Student: The target is the POLO box domain of the Caenorhabditis elegans serine/threonine-protein kinase plk-2.

Target sequence: TLRVWFRTKSAIVLHLSNGTVQINFFNDHIKMVLCPLMQAVTFIDENKRMFTYKFSHLAENGCPEKFLHRIQYAKCMIQRLVE

Starting minibinder: MSISEQIKKFLEKNGNSDLYKDYLELKKYLRKKGFSEKDIKKVEFRMINFILILLFNFILQGRKILSKEERREIIRRRIREKLKDIKKEYEKKQ

Modelled complex:
Amino acid sequence: TLRVWFRTKSAIVLHLSNGTVQINFFNDHIKMVLCPLMQAVTFIDENKRMFTYKFSHLAENGCPEKFLHRIQYAKCMIQRLVE
Amino acid sequence: MSISEQIKKFLEKNGNSDLYKDYLELKKYLRKKGFSEKDIKKVEFRMINFILILLFNFILQGRKILSKEERREIIRRRIREKLKDIKKEYEKKQ
């Protein structure tokens, strides 16, 4: 279930009770689902295609350039939840 | 799987056996000091989110290639620092 949410200029951030963080970007309709359980991120593009990457895979092999800004943004949003 | 179990799995896999023990001792310490289970749950959320931040840092470092053991050493150090920070924060609240 939903634990907390907030809205920024660029996105809605949803923090679920199971630890999952979902970020819905306004401008391009991309969604990011961060799953600590799977240690993975899922990107859902505007065409509803899903791309799931393990964090270890991204760390070892690099992140597709189109998702790098989203990862940086997600880190900033998670930092707000930690603090 | 609960957040507690997620933290356990991560700390045991990516840290040494003492790292998960240190985390449990922090929670035990806070309970002993009279903090509520709501406070303990907040610590758990802070910990799982901090784990995400550590993983993102490895992704965002890009061209810096770290061995598996180098990553585990960084994880152990950063988690221990975070546990100390959390402990200090709660001691100030008393």

Tutor: All structures and binding effects here are computed, not measured.

Student: The first step is Q6E/R46L/N49I. Binder Q6 hydrogen-bonds to the target backbone at N18 and L37, R46 touches target V82, and N49 lies against target I78 and V82. What happens?

Tutor: Predicted binding is weaker, so the parent sequence stays. The binder cannot be placed reliably, leaving the cause unclear.

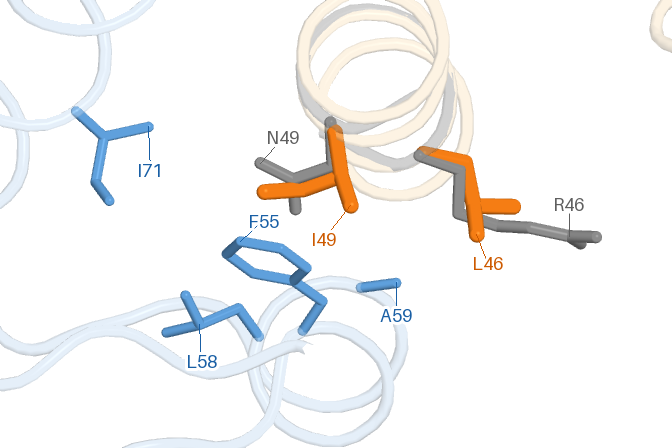
N49I/R46L with target F55, L58, A59 and I71, the old binder overlaid on the new pose (old side chains gray, new orange, target blue). Each close-up shows one of several predicted models, with close polar atoms joined by dashes; the text follows the consensus of the predictions, so the two can differ.

Student: What about R46L/N49I/N57A? Besides the same two positions, it changes N57, which hydrogen-bonds to target K75.

Tutor: Predicted binding is far weaker, with no dependable pose. Alanine cannot make that bond, which may contribute, but its effect isn't isolated.

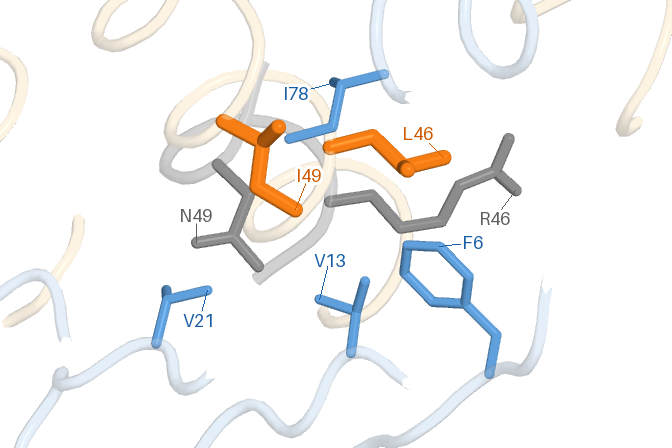
N49I/R46L with target F6, V13, V21 and I78, the old binder overlaid on the new pose.

Student: Next is M1I/I53Q. M1 touches target L37, and I53, in helix 3, rests on target I78 and Q79.

Tutor: Predicted binding is about the same, so neither mutation is kept. I1 still meets target L37, while Q53 touches target Q79 and bonds to the backbone of target K75, perhaps offsetting lost hydrophobic contact.

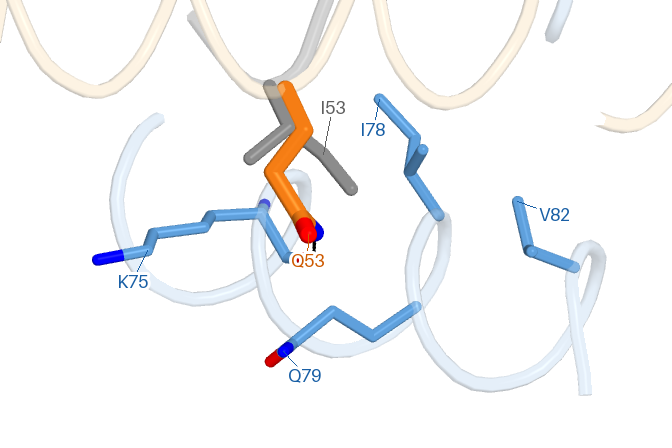
I53Q with target K75, I78, Q79 and V82.

Student: And N49I/N57D, replacing the asparagines that meet target I78, V82 and K75?

Tutor: That gives weaker predicted binding. Aspartate could in principle pair with target K75, but the pose is too uncertain to tell.

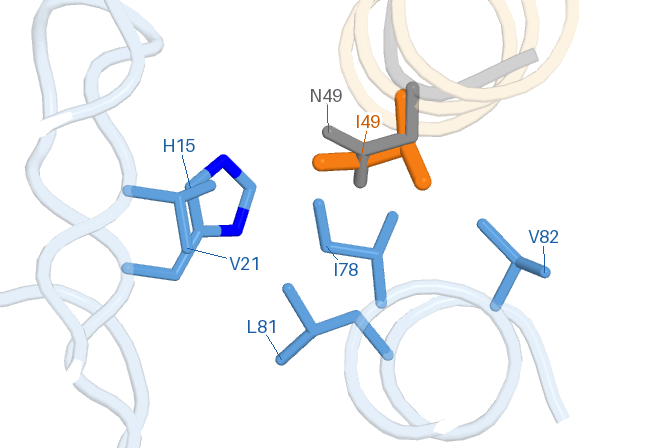
N49I with target H15, V21, I78, L81 and V82.

Student: Q6M/N49I changes the glutamine bonded to the target backbone, along with the asparagine on target I78 and V82.

Tutor: Again predicted binding is weaker and the placement unreliable. Every weakened design so far shares N49I, which makes it a suspect, though it never appears alone. Its beta-branched shape may fit this helical position poorly.

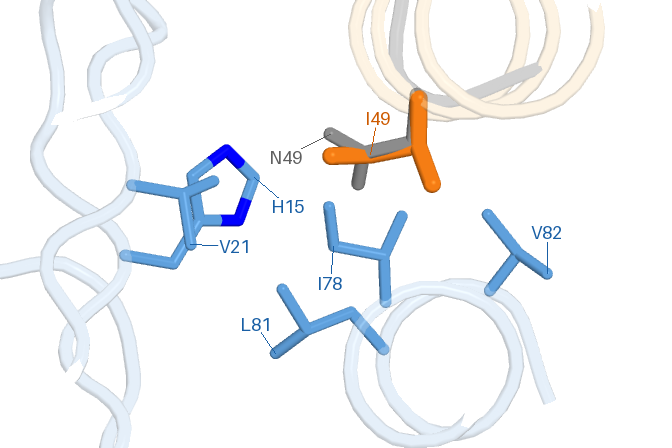
N49I beside target H15, V21, I78, L81 and V82.

Student: How does Q6Y/F45W/L55F fare? Q6 also touches target P36 and L37, F45 covers target R3, H15 and S17, and L55 meets target F55.

Tutor: There is little predicted change, and the parent sequence stands. Y6 hydrogen-bonds to the target's Q39 and P36 backbone, W45 keeps the same partners, and binder F55 adds target Q39. Lost contacts at binder M1 and N49 may cancel the gains.

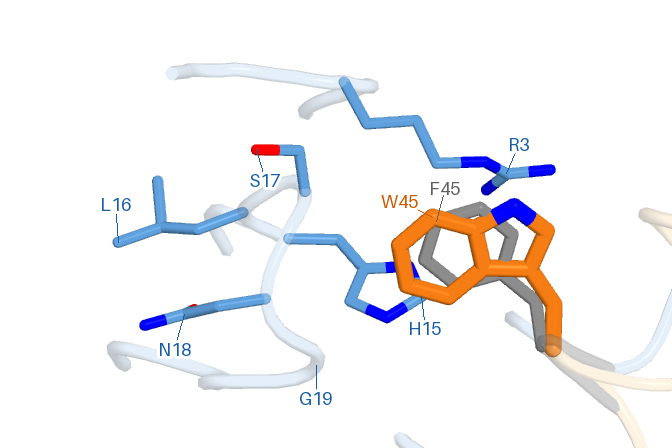
F45W with target R3, H15 and S17.

Student: Consider F56W/I59V/K82Y. F56 sits among target L34, F55, I71, A74, K75 and I78. I59 meets target F55, L58, A59 and C63, and K82 grazes target V82.

Tutor: Predicted binding holds roughly level, so nothing is adopted. W56 adds target M32 and V41 and a bond to the target's I71 backbone, but V59 loses target A59 and C63. Y82 remains peripheral. Better filling of one spot may balance poorer filling of another.

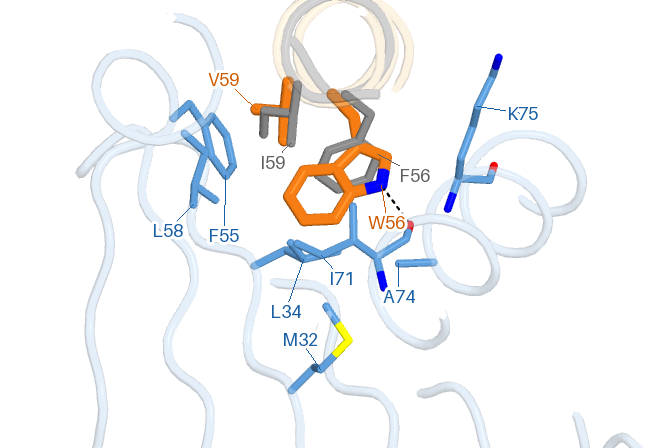
F56W/I59V with target M32, L34, F55, L58 and I71.

Student: Then comes I48L/L60E, both in helix 3. I48 touches target P36, and L60 touches target I71 and Q72.

Tutor: Predicted binding is stronger, and this becomes the parent sequence. L48 stays on target P36, while binder E60 touches target Q72 and forms a salt bridge with target K75. That charge pairing is a plausible cause, although the mutations aren't separated.

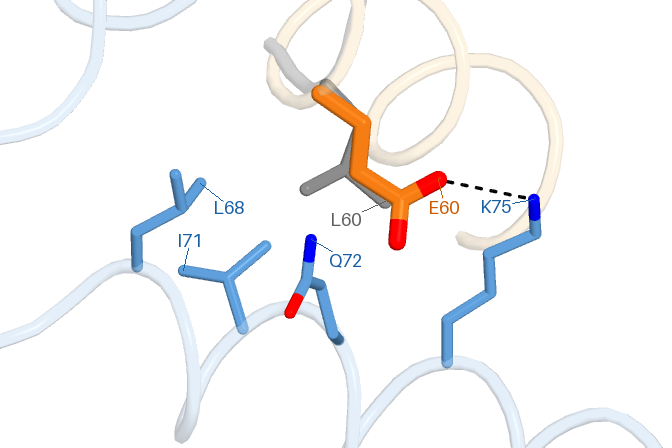
L60E with target L68, I71, Q72 and K75.

Student: What of F10E/I53R? F10, in helix 1, brushes target Q39, and I53 now contacts target K75, I78, Q79 and V82.

Tutor: Binding is predicted to be much weaker, with no trustworthy pose. Glutamine was tolerated at 53, so arginine's size or its charge near target K75 may matter more than polarity. Losing F10 could also disturb the binder's fold.

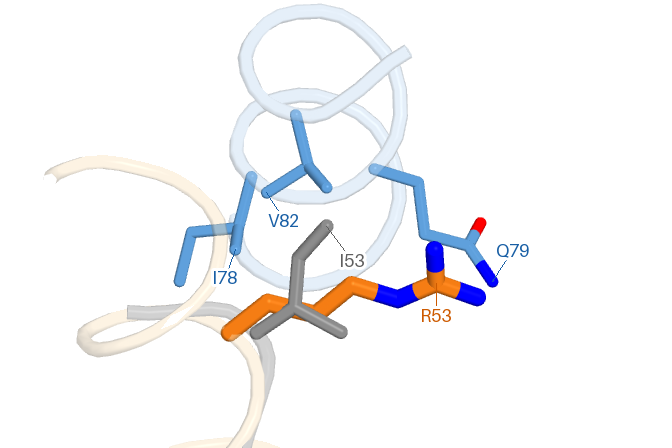
I53R with target I78, Q79 and V82, the old binder overlaid on the new pose.

Student: Now F45I/F56L/K93L. F45 lies on target R3, H15 and S17, and F56 on target L34, I71, A74, K75 and I78. K93, in helix 4, has no lasting target contact.

Tutor: All three carry forward, as predicted binding is stronger. I45 keeps only target R3, and L56 keeps those partners except target I78. Elsewhere, binder N49 gains target H15 and V82, and I59 regains target F55. Smaller side chains may let helix 3 settle differently, but no single mutation can take the credit.

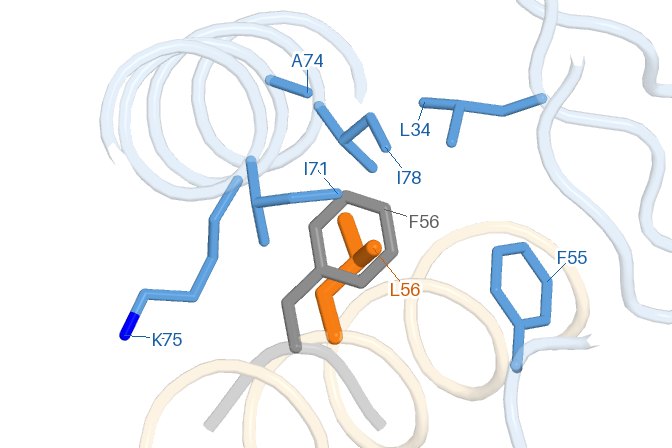
F56L with target L34, F55, I71, A74, K75 and I78.

Student: And L56V/E60F/K82Y? L56 meets target L34, I71, A74 and K75, binder E60 pairs with target K75, and K82 skims target V82.

Tutor: The result is far weaker predicted binding. V56 reaches only target F55. F60 lies against target L68, I71 and Q72 without the salt bridge, Y82 stays marginal, and binder Q6 loses its backbone bonds. Valine may be too short for the pocket, with the missing charge pair adding to the cost.

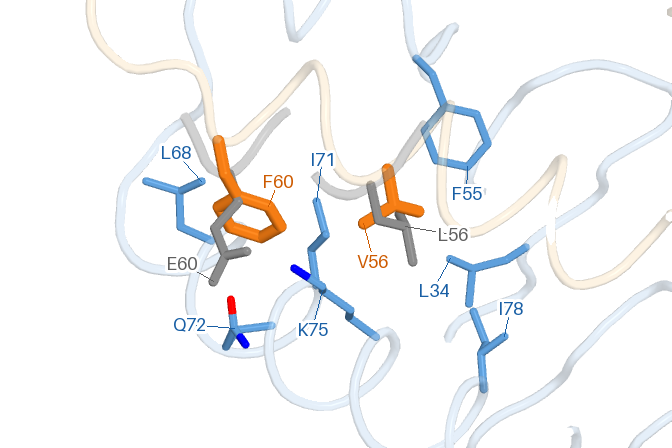
L56V/E60F with target L34, F55, L68, I71, Q72 and K75.

Student: In L48Q/I53V, the old L48 touches target G19 and P36, and I53 touches target K75, I78 and Q79.

Tutor: Predicted binding hardly moves, so the parent sequence remains. Q48 retains target P36, and V53 retains target K75 and I78. Both positions seem to tolerate some loss of contact.

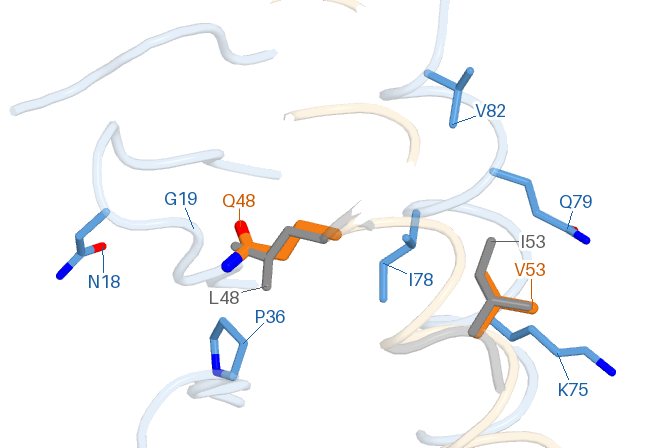
I53V/L48Q with target G19, P36, K75, I78 and Q79.

Student: What does L11F/N49L/I53V do? L11 has no stable target partner, N49 bonds to target H15 and touches target I78 and V82, and I53 sits as before.

Tutor: It makes predicted binding stronger, giving a new parent sequence. L49 nestles against target H15, I78, L81 and V82, V53 meets target I78 and Q79, and binder R46 bonds to the target's V82 backbone. F11 makes no steady contact. Leucine plausibly suits this largely hydrophobic patch, and it branches farther from the backbone than isoleucine, though the accompanying mutations may also matter.

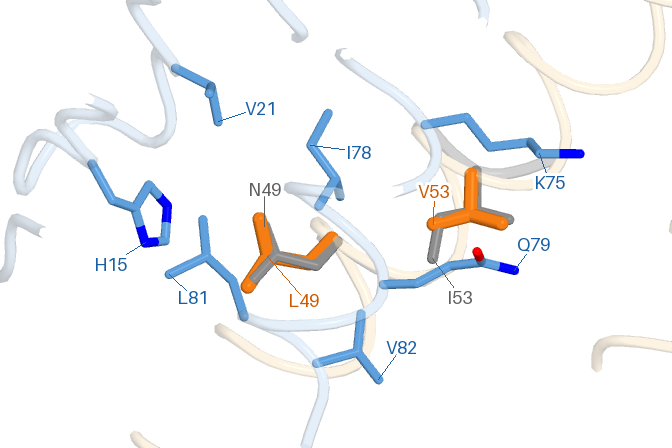
N49L/I53V with target H15, I78, Q79, L81 and V82.

Student: How about F11L/D18E/K82L? F11 and D18, in helices 1 and 2, lack steady target contacts, and K82 just reaches target V82.

Tutor: Predicted binding comes out weaker. None of the new residues consistently touches the target, yet binder Q6 and R46 lose their bonds to target N18 and V82. Direct contacts don't explain this, so the effect may pass through the binder's fold.

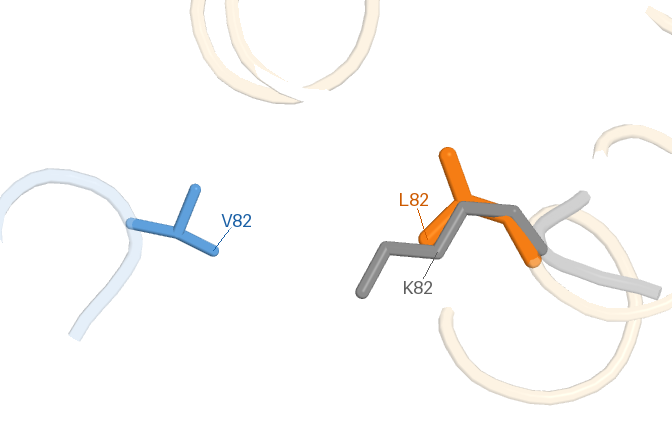
K82L with target V82.

Student: And L55Q/D85K? L55 rests on target F55, while D85, in helix 4, has no regular target partner.

Tutor: Predicted binding is essentially unchanged, and neither is kept. Q55 still touches target F55 and hydrogen-bonds to target Q39, while K85 finds no steady partner. The new bond may only repay the cost of shedding water.

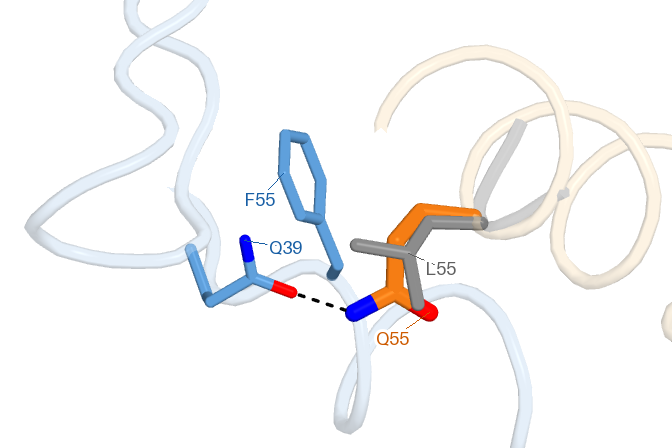
L55Q with target Q39 and F55.

Student: Which design is best overall?

Tutor: The one combining I48L/L60E, F45I/F56L/K93L and L11F/N49L/I53V. Its predicted binding is far stronger than the starting design's, and its interface is modelled with confidence.

Final sequence: MSISEQIKKFFEKNGNSDLYKDYLELKKYLRKKGFSEKDIKKVEIRMLLFILVLLLNFIEQGRKILSKEERREIIRRRIREKLKDIKKEYEKLQ

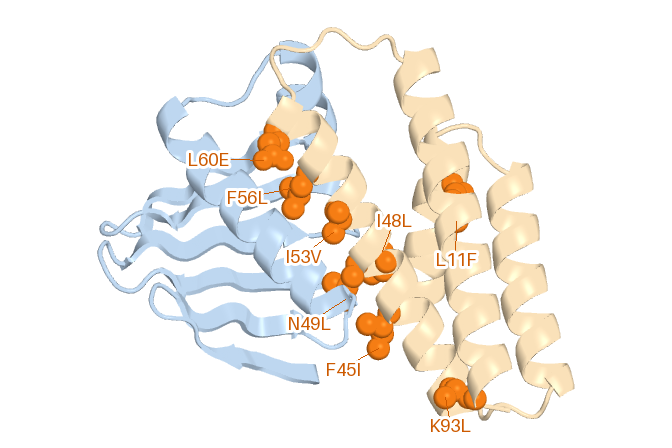
The whole final complex, target pale blue and binder pale orange, with side chains that differ from the start as orange spheres.

Student: So what does this target want from a binder?

Tutor: The predictions favor an aliphatic face on helix 3. L49 sits against target I78, L81 and V82, L52 against target P36, F55 and I78, L56 against target I71 and A74, and I59 against target F55 and L58. Larger aromatics at 45, 55 and 56 bring no evident gain, and 48, 53 and 55 tolerate glutamine.

Around that face, they favor polar partners: binder N57 and E60 for target K75, binder R71 for target E60, and binder Q6 and R46 for the target backbone.

They argue against isoleucine at 49, arginine at 53, valine at 56, glutamate at 10 and removing the partners of target K75. Each warning is an inference, since those mutations all come in combinations.